# Substitutions in a nanobody against an EscE/YscE/SsaE family co-chaperone

Target sequence: MARTERSFTSEIPDMTDVNDEPWFSTQQQLIDDERGVERDALLQKLADSARSVKRQMDAGVTPGEFARLDKLRLGLEAATDVVASVWRRHHPA

Starting nanobody sequence: QVQLVETGGGLVQPGGSLRLSCTASGFNLEFISMTWYRQAPGKQRELVAVIRPLFGRTNYTDSVRGRFTISRDNTKNMVYLQMNSLKPEDTAVYYCNVDNLDSWGQGTQVTVSS

The predicted pose of the binder on its target:
């Protein structure tokens, strides 16, 4: 039986869903990240997810699947902007 | 501070073309929304075009849609604005910027005149 390649990528862009753990929060990691190492690692994970979304869309999907993947694409764009913005806000030149 | 530098402006005739470049140092433009703005004398700065991170999705103000194209070259860490079918009302200083940045570069002057 062929394996199902159902992707649950909707949770990947939600970097703030665990808000009651402040010392492990992504925002605190970005605040402490003076050289941008954690920023770059997180951005790379977002880029990897974006690549996966693009592959799924290119492989041919139903209109419903396309609509869901398109929303995920928008979420990845927004999450990427947030990561970059939070880092810059807390590390002014 | 982030260093964004605009180049490529000049004097062109109506109907002509120019290609503006925005360069960045110390920052990877693939991962942030980049926006071209313009400001004509005595007017407020207005948004012209945007390119989103990752997928390169774009949007344009109505007055330039179909004539201007924003693009990004990730290998050179550059964003471009290709301006075709230029009109006198496109005359302005053009700036590139990232969201949430309060400082602006010197910009690049575009003058469309016969």
């Amino acid at each position: 039986m062929a394996r199902t390649e159902r992707s649950f990528t909707s949770e990947i862009p939600d970097m703030t869903d665990v808000n009651d753990e402040p010392w492990f929060s992504t925002q605190q990691q970005l605040i402490d990240d003076e050289r941008g190492v954690e920023r770059d690692a997180l951005l790379q994970k977002l880029a990897d997810s974006a690549r996966s979304v693009k592959r799924q869309m290119d492989a041919g999907v139903t209109p419903g699947e396309f609509a869901r993947l398109d929303k995920l694409r928008l979420g990845l764009e927004a999450a990427t902007d947030v990561v970059a913005s939070v880092w810059r806000r807390h590390h002014p030149a | 501070q982030v260093q964004l530098v605009e180049t490529g402006g000049g004097l062109v005739q109506p109907g002509g073309s120019l290609r503006l470049s925005c360069t960045a140092s110390g920052f990877n433009l693939e991962f942030i929304s980049m926006t071209w703005y313009r400001q004509a004398p005595g007017k407020q700065r207005e948004l012209v075009a945007v390119i989103r991170p990752l997928f390169g999705r774009t949007n344009y103000t109505d007055s330039v849609r179909g004539r201007f194209t924003i693009s990004r070259d990730n290998t050179k860490n550059m964003v471009y604005l290709q301006m075709n079918s230029l009109k006198p009302e496109d005359t302005a200083v053009y700036y590139c910027n990232v969201d949430n940045l309060d400082s602006w570069g010197q910009g690049t002057q575009v003058t469309v005149s016969s």

The target is a type III secretion system needle protein co-chaperone of the EscE/YscE/SsaE family, from Gammaproteobacteria. All structures and binding effects here are computed predictions, not measurements. Residues are numbered sequentially along each chain, without an antibody numbering scheme.

The site is helical. Target Ala47, Ala50, Val53, Leu76 and Thr80 form a largely nonpolar patch, covered by Leu54 and Phe55 of the binder's CDR2 loop. Beside it, target Glu77 forms a salt bridge with binder Arg57, and target Asp81 hydrogen-bonds to binder Ser33 in CDR1. Farther along, CDR3 meets target Ser85 and Arg88. Each variant is built from and compared with the working design, the best so far, which is initially the starting nanobody.

## Variant 1: arginine 52 to serine, leucine 101 to phenylalanine

With Ser52 and Phe101 in the binder, predicted affinity decreases sharply. Arg52 originally lies against target Glu77, and Leu101 against target Arg88. Serine may be too short to reach its neighbour, or the ring may fit poorly, but the variant has no reliable pose in which to check.

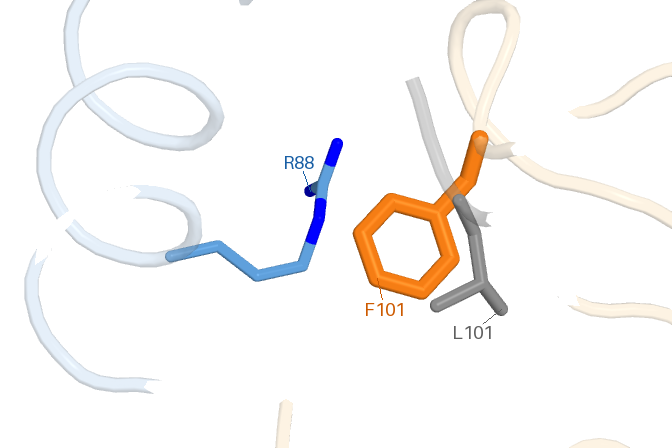
Leucine 101 to phenylalanine beside target Arg88, with the old side chain gray, the new one orange and the target blue. In every panel, a dashed line is a polar contact in that particular model; the description keeps to bonds found in a majority of the models.

## Variant 2: serine 33 to phenylalanine, leucine 54 to proline

Introducing Phe33 and Pro54 brings a large decrease in predicted affinity. The binder's placement becomes uncertain. Phenylalanine cannot reproduce the hydrogen bond from the serine side chain to target Asp81, and proline probably gives up much of leucine's contact with the nonpolar patch while constraining the loop.

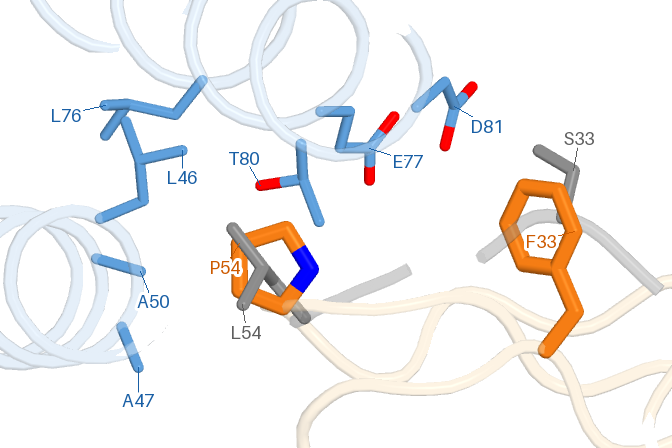
Leucine 54 to proline and serine 33 to phenylalanine, with target Ala47, Ala50, Leu76, Thr80 and Asp81.

## Variant 3: proline 53 to arginine, phenylalanine 55 to isoleucine, aspartate 99 to threonine

For the binder carrying Arg53, Ile55 and Thr99, predicted affinity decreases steeply. No dependable complex emerges. Pro53 normally nestles against target Glu77, Thr80 and Asp81, where arginine may be too large, and isoleucine offers less surface than phenylalanine. Any relief from removing a negative charge near target Asp81 fails to compensate.

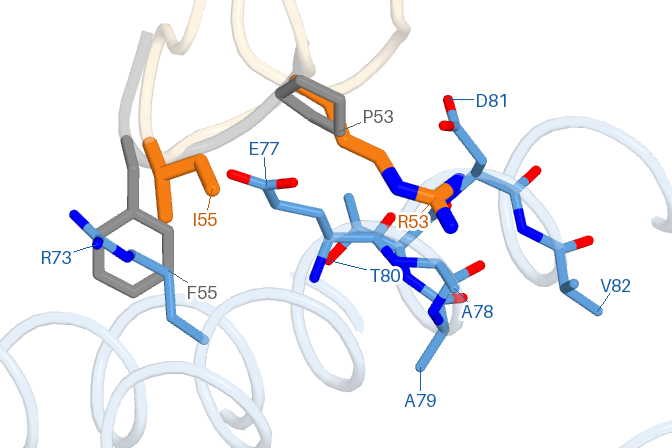
Phenylalanine 55 to isoleucine and proline 53 to arginine, laid onto the earlier pose near target Arg73, Glu77, Thr80 and Asp81.

## Variant 4: arginine 52 to lysine, asparagine 100 to aspartate, aspartate 102 to glutamate

With Lys52, Asp100 and Glu102 in the binder, predicted affinity increases. Where Arg52 rests against target Glu77, Lys52 makes a salt bridge to target Asp81. Asp100 keeps the hydrogen bond to target Ser85 and adds a salt bridge to target Arg89, while position 102 has no persistent contact before or after. The new charge pairs plausibly explain the gain, although neither is tested alone. All three substitutions enter the working design.

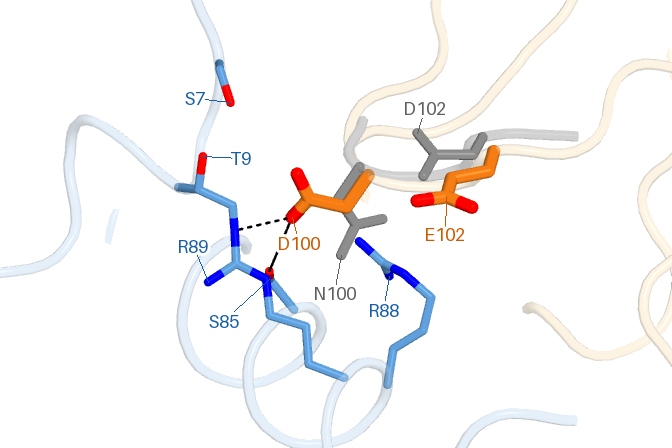
Asparagine 100 to aspartate and aspartate 102 to glutamate near target Ser85, Arg88 and Arg89, with the old binder laid onto the new pose.

## Variant 5: lysine 52 to glutamine, aspartate 99 to arginine

Giving the binder Gln52 and Arg99 decreases predicted affinity greatly. Neutral glutamine cannot keep the salt bridge to target Asp81. Asp99 only grazes target Arg88, but an arginine there could repel it. Both explanations are tentative because the new pose is unresolved.

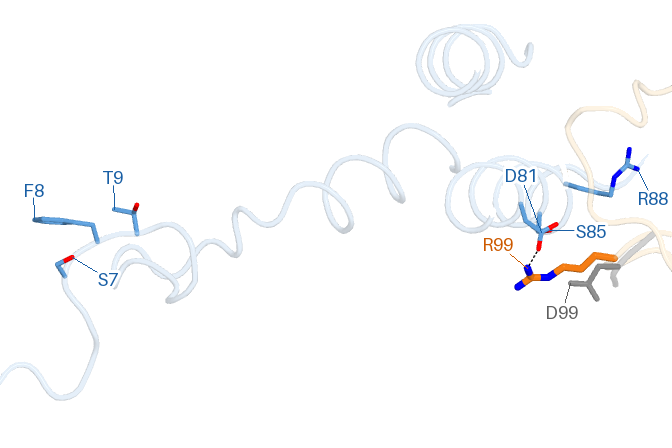
Aspartate 99 to arginine, with target Asp81, Ser85 and Arg88.

## Variant 6: phenylalanine 27 to arginine, leucine 54 to threonine

When the binder takes Arg27 and Thr54, predicted affinity decreases markedly. The complex cannot be placed with confidence. Arginine replaces a ring lying against target Arg88 with a like charge, and the shorter, more polar threonine probably covers the nonpolar patch less well than leucine.

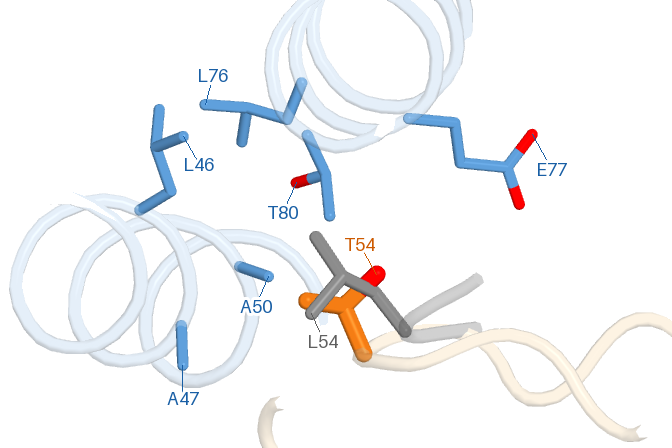
Leucine 54 to threonine, among target Ala47, Ala50, Leu76 and Thr80.

## Variant 7: lysine 52 to arginine, phenylalanine 55 to glutamate

Restoring binder Arg52 alongside Glu55 produces a large decrease in predicted affinity. Arg52 returns to target Glu77, forfeiting the salt bridge to target Asp81. Glu55 pairs with target Arg73 but abandons the ring's other contacts, including target Ala50, Val53 and Leu76. The new charge pair apparently cannot repay these combined losses.

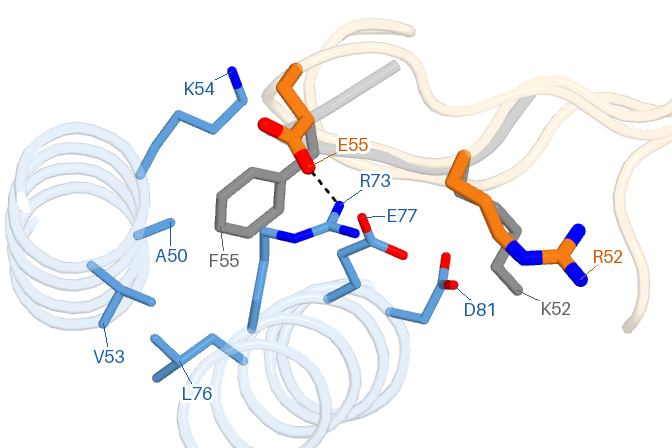
Phenylalanine 55 to glutamate and lysine 52 to arginine, with target Val53, Arg73, Leu76, Glu77 and Asp81.

## Variant 8: proline 53 to aspartate, phenylalanine 55 to valine

With binder Asp53 and Val55, predicted affinity decreases heavily. There is no trustworthy new pose. In the old one, aspartate would sit beside the acidic target Glu77 and Asp81, inviting repulsion, and valine would probably fall short of the surface that phenylalanine spans.

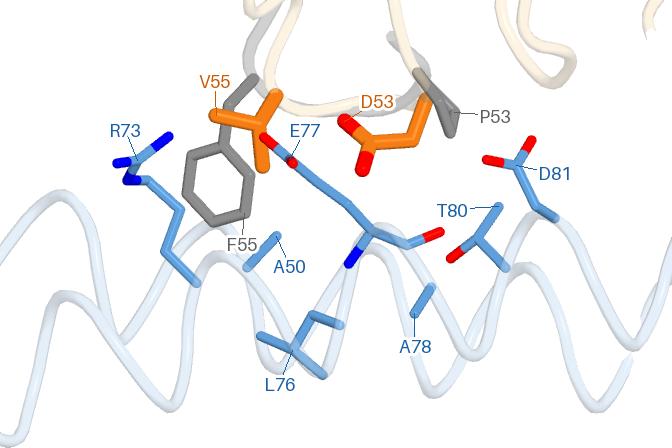
Phenylalanine 55 to valine and proline 53 to aspartate, laid onto the earlier pose near target Ala50, Leu76, Glu77 and Asp81.

## Variant 9: isoleucine 32 to tyrosine, aspartate 100 to asparagine

Giving the binder Tyr32 and restoring Asn100 increases predicted affinity. Ile32 only brushes the target, whereas tyrosine settles against target Ala84, whose small side chain may leave room for a ring. Asn100 trades the bonds to target Ser85 and Arg89 for close contact with target Ala84 and Ser85.

The pose also shifts. Binder Phe31 leaves target Thr80 and meets target Gln44, Ser33 loses its backbone hydrogen bond to target Asp81, and Phe55 parts from target Glu77. Better packing may outweigh the lost bonds. Both substitutions are carried forward.

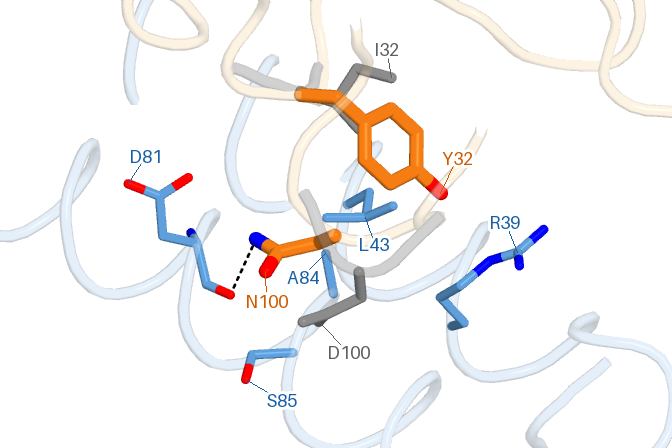
Aspartate 100 to asparagine and isoleucine 32 to tyrosine near target Arg39, Leu43, Ala84 and Ser85, with the old binder laid onto the new pose.

## Variant 10: lysine 52 to arginine, proline 53 to tyrosine, asparagine 100 to leucine

Together, binder Arg52, Tyr53 and Leu100 decrease predicted affinity severely. The binding mode is left undefined. Likely costs include losing the lysine's salt bridge to target Asp81, crowding the space that proline occupies, and setting a nonpolar side chain beside target Ser85.

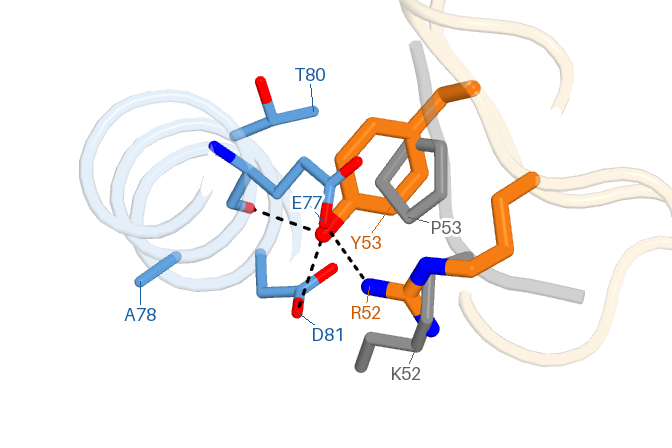
Proline 53 to tyrosine and lysine 52 to arginine, with target Glu77, Thr80 and Asp81.

## Variant 11: phenylalanine 31 to aspartate, serine 33 to asparagine

The binder with Asp31 and Asn33 shows a steep decrease in predicted affinity. It finds no convincing pose. Aspartate seems ill suited to replace a ring lying on target Leu43, Gln44 and Ala47, and asparagine may not match the geometry of serine's hydrogen bond to target Asp81.

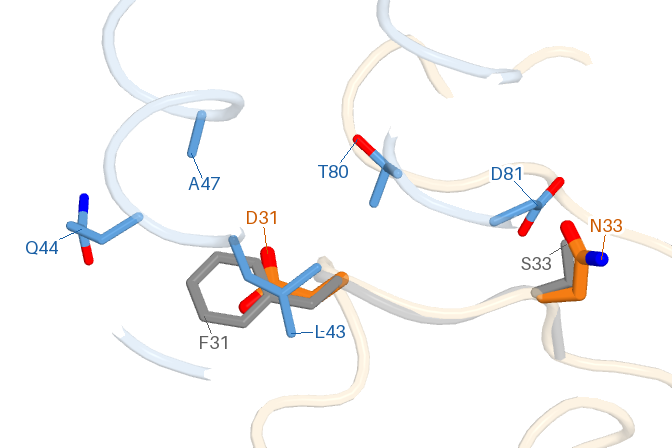
Phenylalanine 31 to aspartate and serine 33 to asparagine, laid onto the earlier pose near target Leu43, Gln44 and Asp81.

## Variant 12: phenylalanine 55 to tryptophan, arginine 57 to aspartate

With Trp55 and Asp57 in the binder, predicted affinity decreases sharply. Tryptophan retains phenylalanine's contacts and adds target Lys54 and Glu77. Asp57 pairs with target Arg73, but puts a like charge beside target Glu77, arginine's former partner. Target Asp81 also loses binder Ser33 and Pro53 while gaining a hydrogen bond from Asn100. The charge reversal is a plausible cause, though the bulkier ring may contribute.

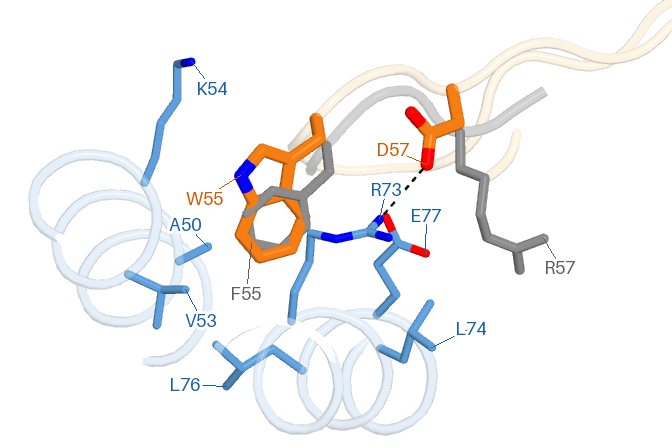
Phenylalanine 55 to tryptophan and arginine 57 to aspartate, with target Val53, Lys54, Arg73 and Glu77.

## Variant 13: serine 33 to tyrosine, phenylalanine 55 to leucine, arginine 57 to asparagine

Combining binder Tyr33, Leu55 and Asn57 greatly decreases predicted affinity. The new contacts cannot be read reliably. Tyrosine may be too bulky where serine meets target Asp81, leucine offers the nonpolar patch less surface, and asparagine lacks the charge to pair with target Glu77.

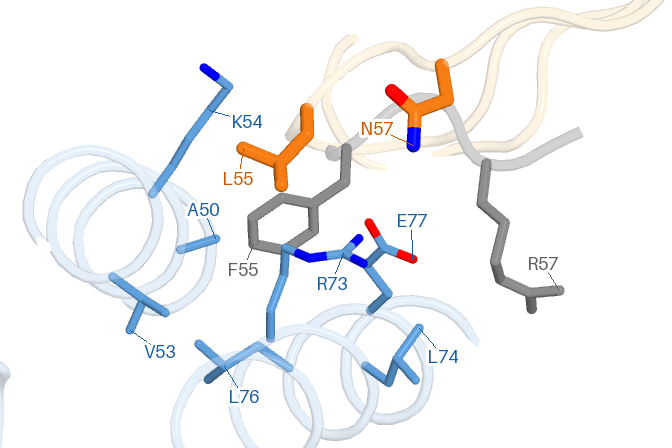
Phenylalanine 55 to leucine and arginine 57 to asparagine, with target Val53, Arg73, Leu76 and Glu77.

## Variant 14: phenylalanine 31 to isoleucine, phenylalanine 55 to leucine

When the binder carries Ile31 and Leu55, predicted affinity decreases by a wide margin. Its position on the target becomes doubtful. Both side chains remain hydrophobic, which suggests that size or shape matters in at least one place, either by target Leu43 or over target Ala50, Val53 and Leu76.

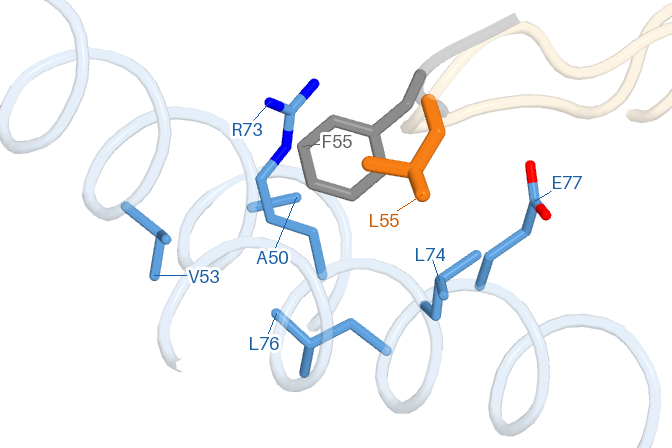
Phenylalanine 55 to leucine, among target Ala50, Val53, Arg73 and Leu76.

## Variant 15: phenylalanine 31 to histidine, aspartate 99 to proline

The binder with His31 and Pro99 shows an increase in predicted affinity. Histidine keeps a ring against target Leu43 and Gln44, giving up target Ala47 but adding a hydrogen bond to that glutamine. Asp99 has no lasting contact, and Pro99 merely skims target Arg88. The gain could come from the hydrogen bond, a stiffer CDR3, or both. The working design takes both substitutions.

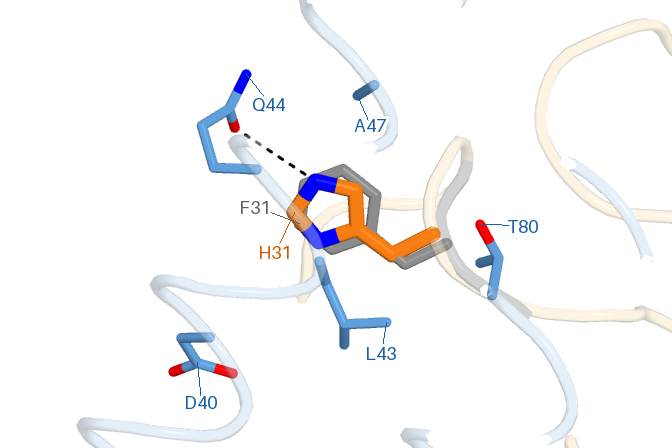
Phenylalanine 31 to histidine, with target Leu43, Gln44 and Ala47.

## Variant 16: histidine 31 to leucine, proline 53 to alanine

Binder Leu31 and Ala53 bring a large decrease in predicted affinity. Leucine holds target Leu43 but loses target Gln44. Alanine hardly reaches target Glu77 and Thr80 and misses target Asp81, while binder Asn100 leaves target Ser85. A hydrogen bond from Tyr32 to target Asp40 and contact between Leu54 and target Leu46 appear insufficient in exchange.

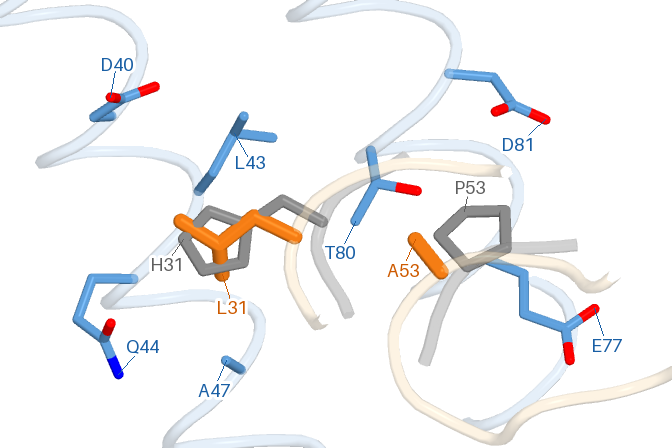
Histidine 31 to leucine and proline 53 to alanine, with target Leu43, Gln44, Glu77, Thr80 and Asp81.

## Variant 17: histidine 31 to leucine, asparagine 100 to aspartate

With binder Leu31 and Asp100, predicted affinity decreases steeply. Leucine again loses target Gln44, and Asp100 swaps a hydrogen bond to target Arg88 for a salt bridge while leaving target Ser85. Neighbouring contacts rearrange too: binder Tyr32 moves from target Ala84 to Asp40, and binder Ser33 loses its hydrogen bond to target Asp81. These losses seem to outweigh the gains.

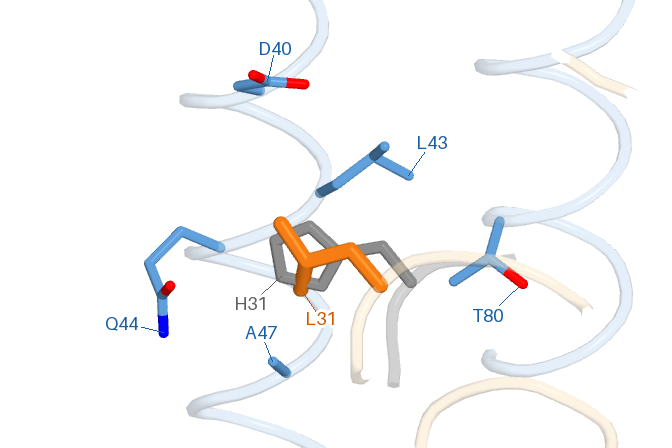
Histidine 31 to leucine, beside target Asp40, Leu43 and Gln44.

## Variant 18: asparagine 28 to lysine, serine 33 to lysine

Placing lysines at binder positions 28 and 33 leaves predicted affinity essentially unchanged. Lys28 turns a glancing contact with target Gln44 into a hydrogen bond. Lys33 replaces serine's hydrogen bond to target Asp81 with a salt bridge, and binder Asn100 also bonds there. However, binder Lys52 and Pro53 lose that aspartate, and binder Arg57 nears the like charge of target Arg73. The effects appear to cancel, and neither substitution is kept.

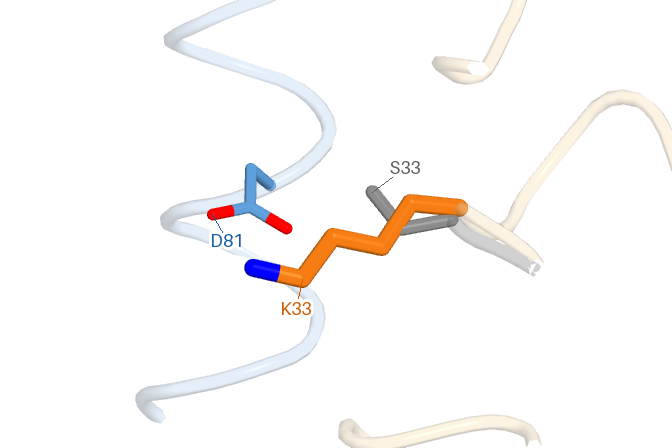
Serine 33 to lysine, beside target Asp81.

## Variant 19: histidine 31 to leucine, arginine 57 to glycine

For the binder carrying Leu31 and Gly57, predicted affinity decreases sharply. The hydrogen bond to target Gln44 and the salt bridge to target Glu77 both disappear, and that glutamate exchanges contact with binder Pro53 for Phe55. Either lost bond could matter, and glycine may also loosen CDR2.

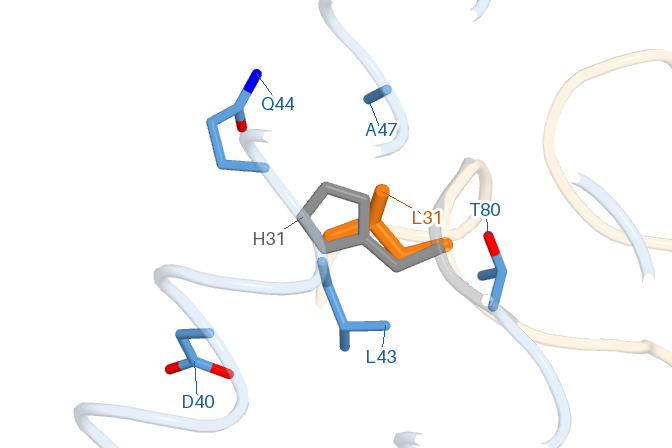
Histidine 31 to leucine, with target Leu43, Gln44 and Ala47.

## The final design

Variant 15 is the best overall, with predicted affinity far above that of the starting nanobody. It carries phenylalanine 31 to histidine, isoleucine 32 to tyrosine, arginine 52 to lysine, aspartate 99 to proline and aspartate 102 to glutamate.

Final sequence: QVQLVETGGGLVQPGGSLRLSCTASGFNLEHYSMTWYRQAPGKQRELVAVIKPLFGRTNYTDSVRGRFTISRDNTKNMVYLQMNSLKPEDTAVYYCNVPNLESWGQGTQVTVSS

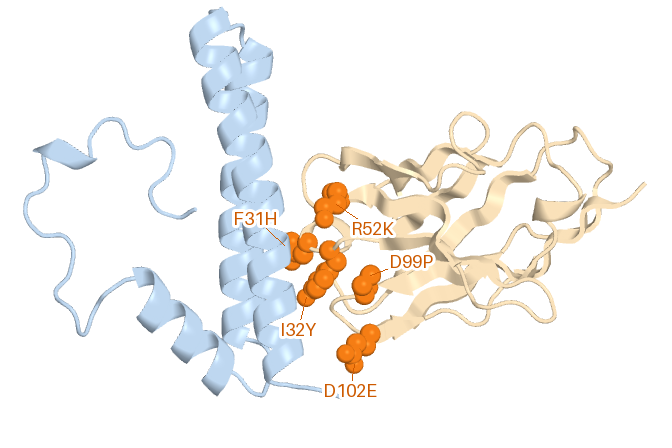
The whole final complex, with the target pale blue, the binder pale orange and side chains that differ from the start as orange spheres.

## What this target wants from a binder

The predictions favor a hydrophobic CDR2 tip flanked by positive charges. Binder Leu54 and Phe55 cover the patch around target Ala50 and Leu76, with compact Pro53 against target Thr80. On either side, binder Lys52 pairs with target Asp81 and Arg57 with target Glu77.

In CDR1, they favor rings that also form hydrogen bonds. Binder His31 bonds to target Gln44, and Tyr32 lies on target Leu43 and Ala84 while bonding to target Arg39. Small, polar Ser33 suits target Asp81, although lysine is tolerated there alongside Lys28. In the final model, binder Glu30 pairs with target Arg51, and binder Asn100 and Glu102 both engage target Arg88.

Because every variant combines substitutions, individual contributions remain inferences. The predictions nonetheless argue against shrinking Phe55, making the CDR2 tip polar, replacing Pro53, removing positive charge at binder position 52 or 57, or putting an aliphatic or acidic residue at position 31. A new salt bridge does not reliably increase predicted affinity when existing packing and hydrogen bonds are lost along with it.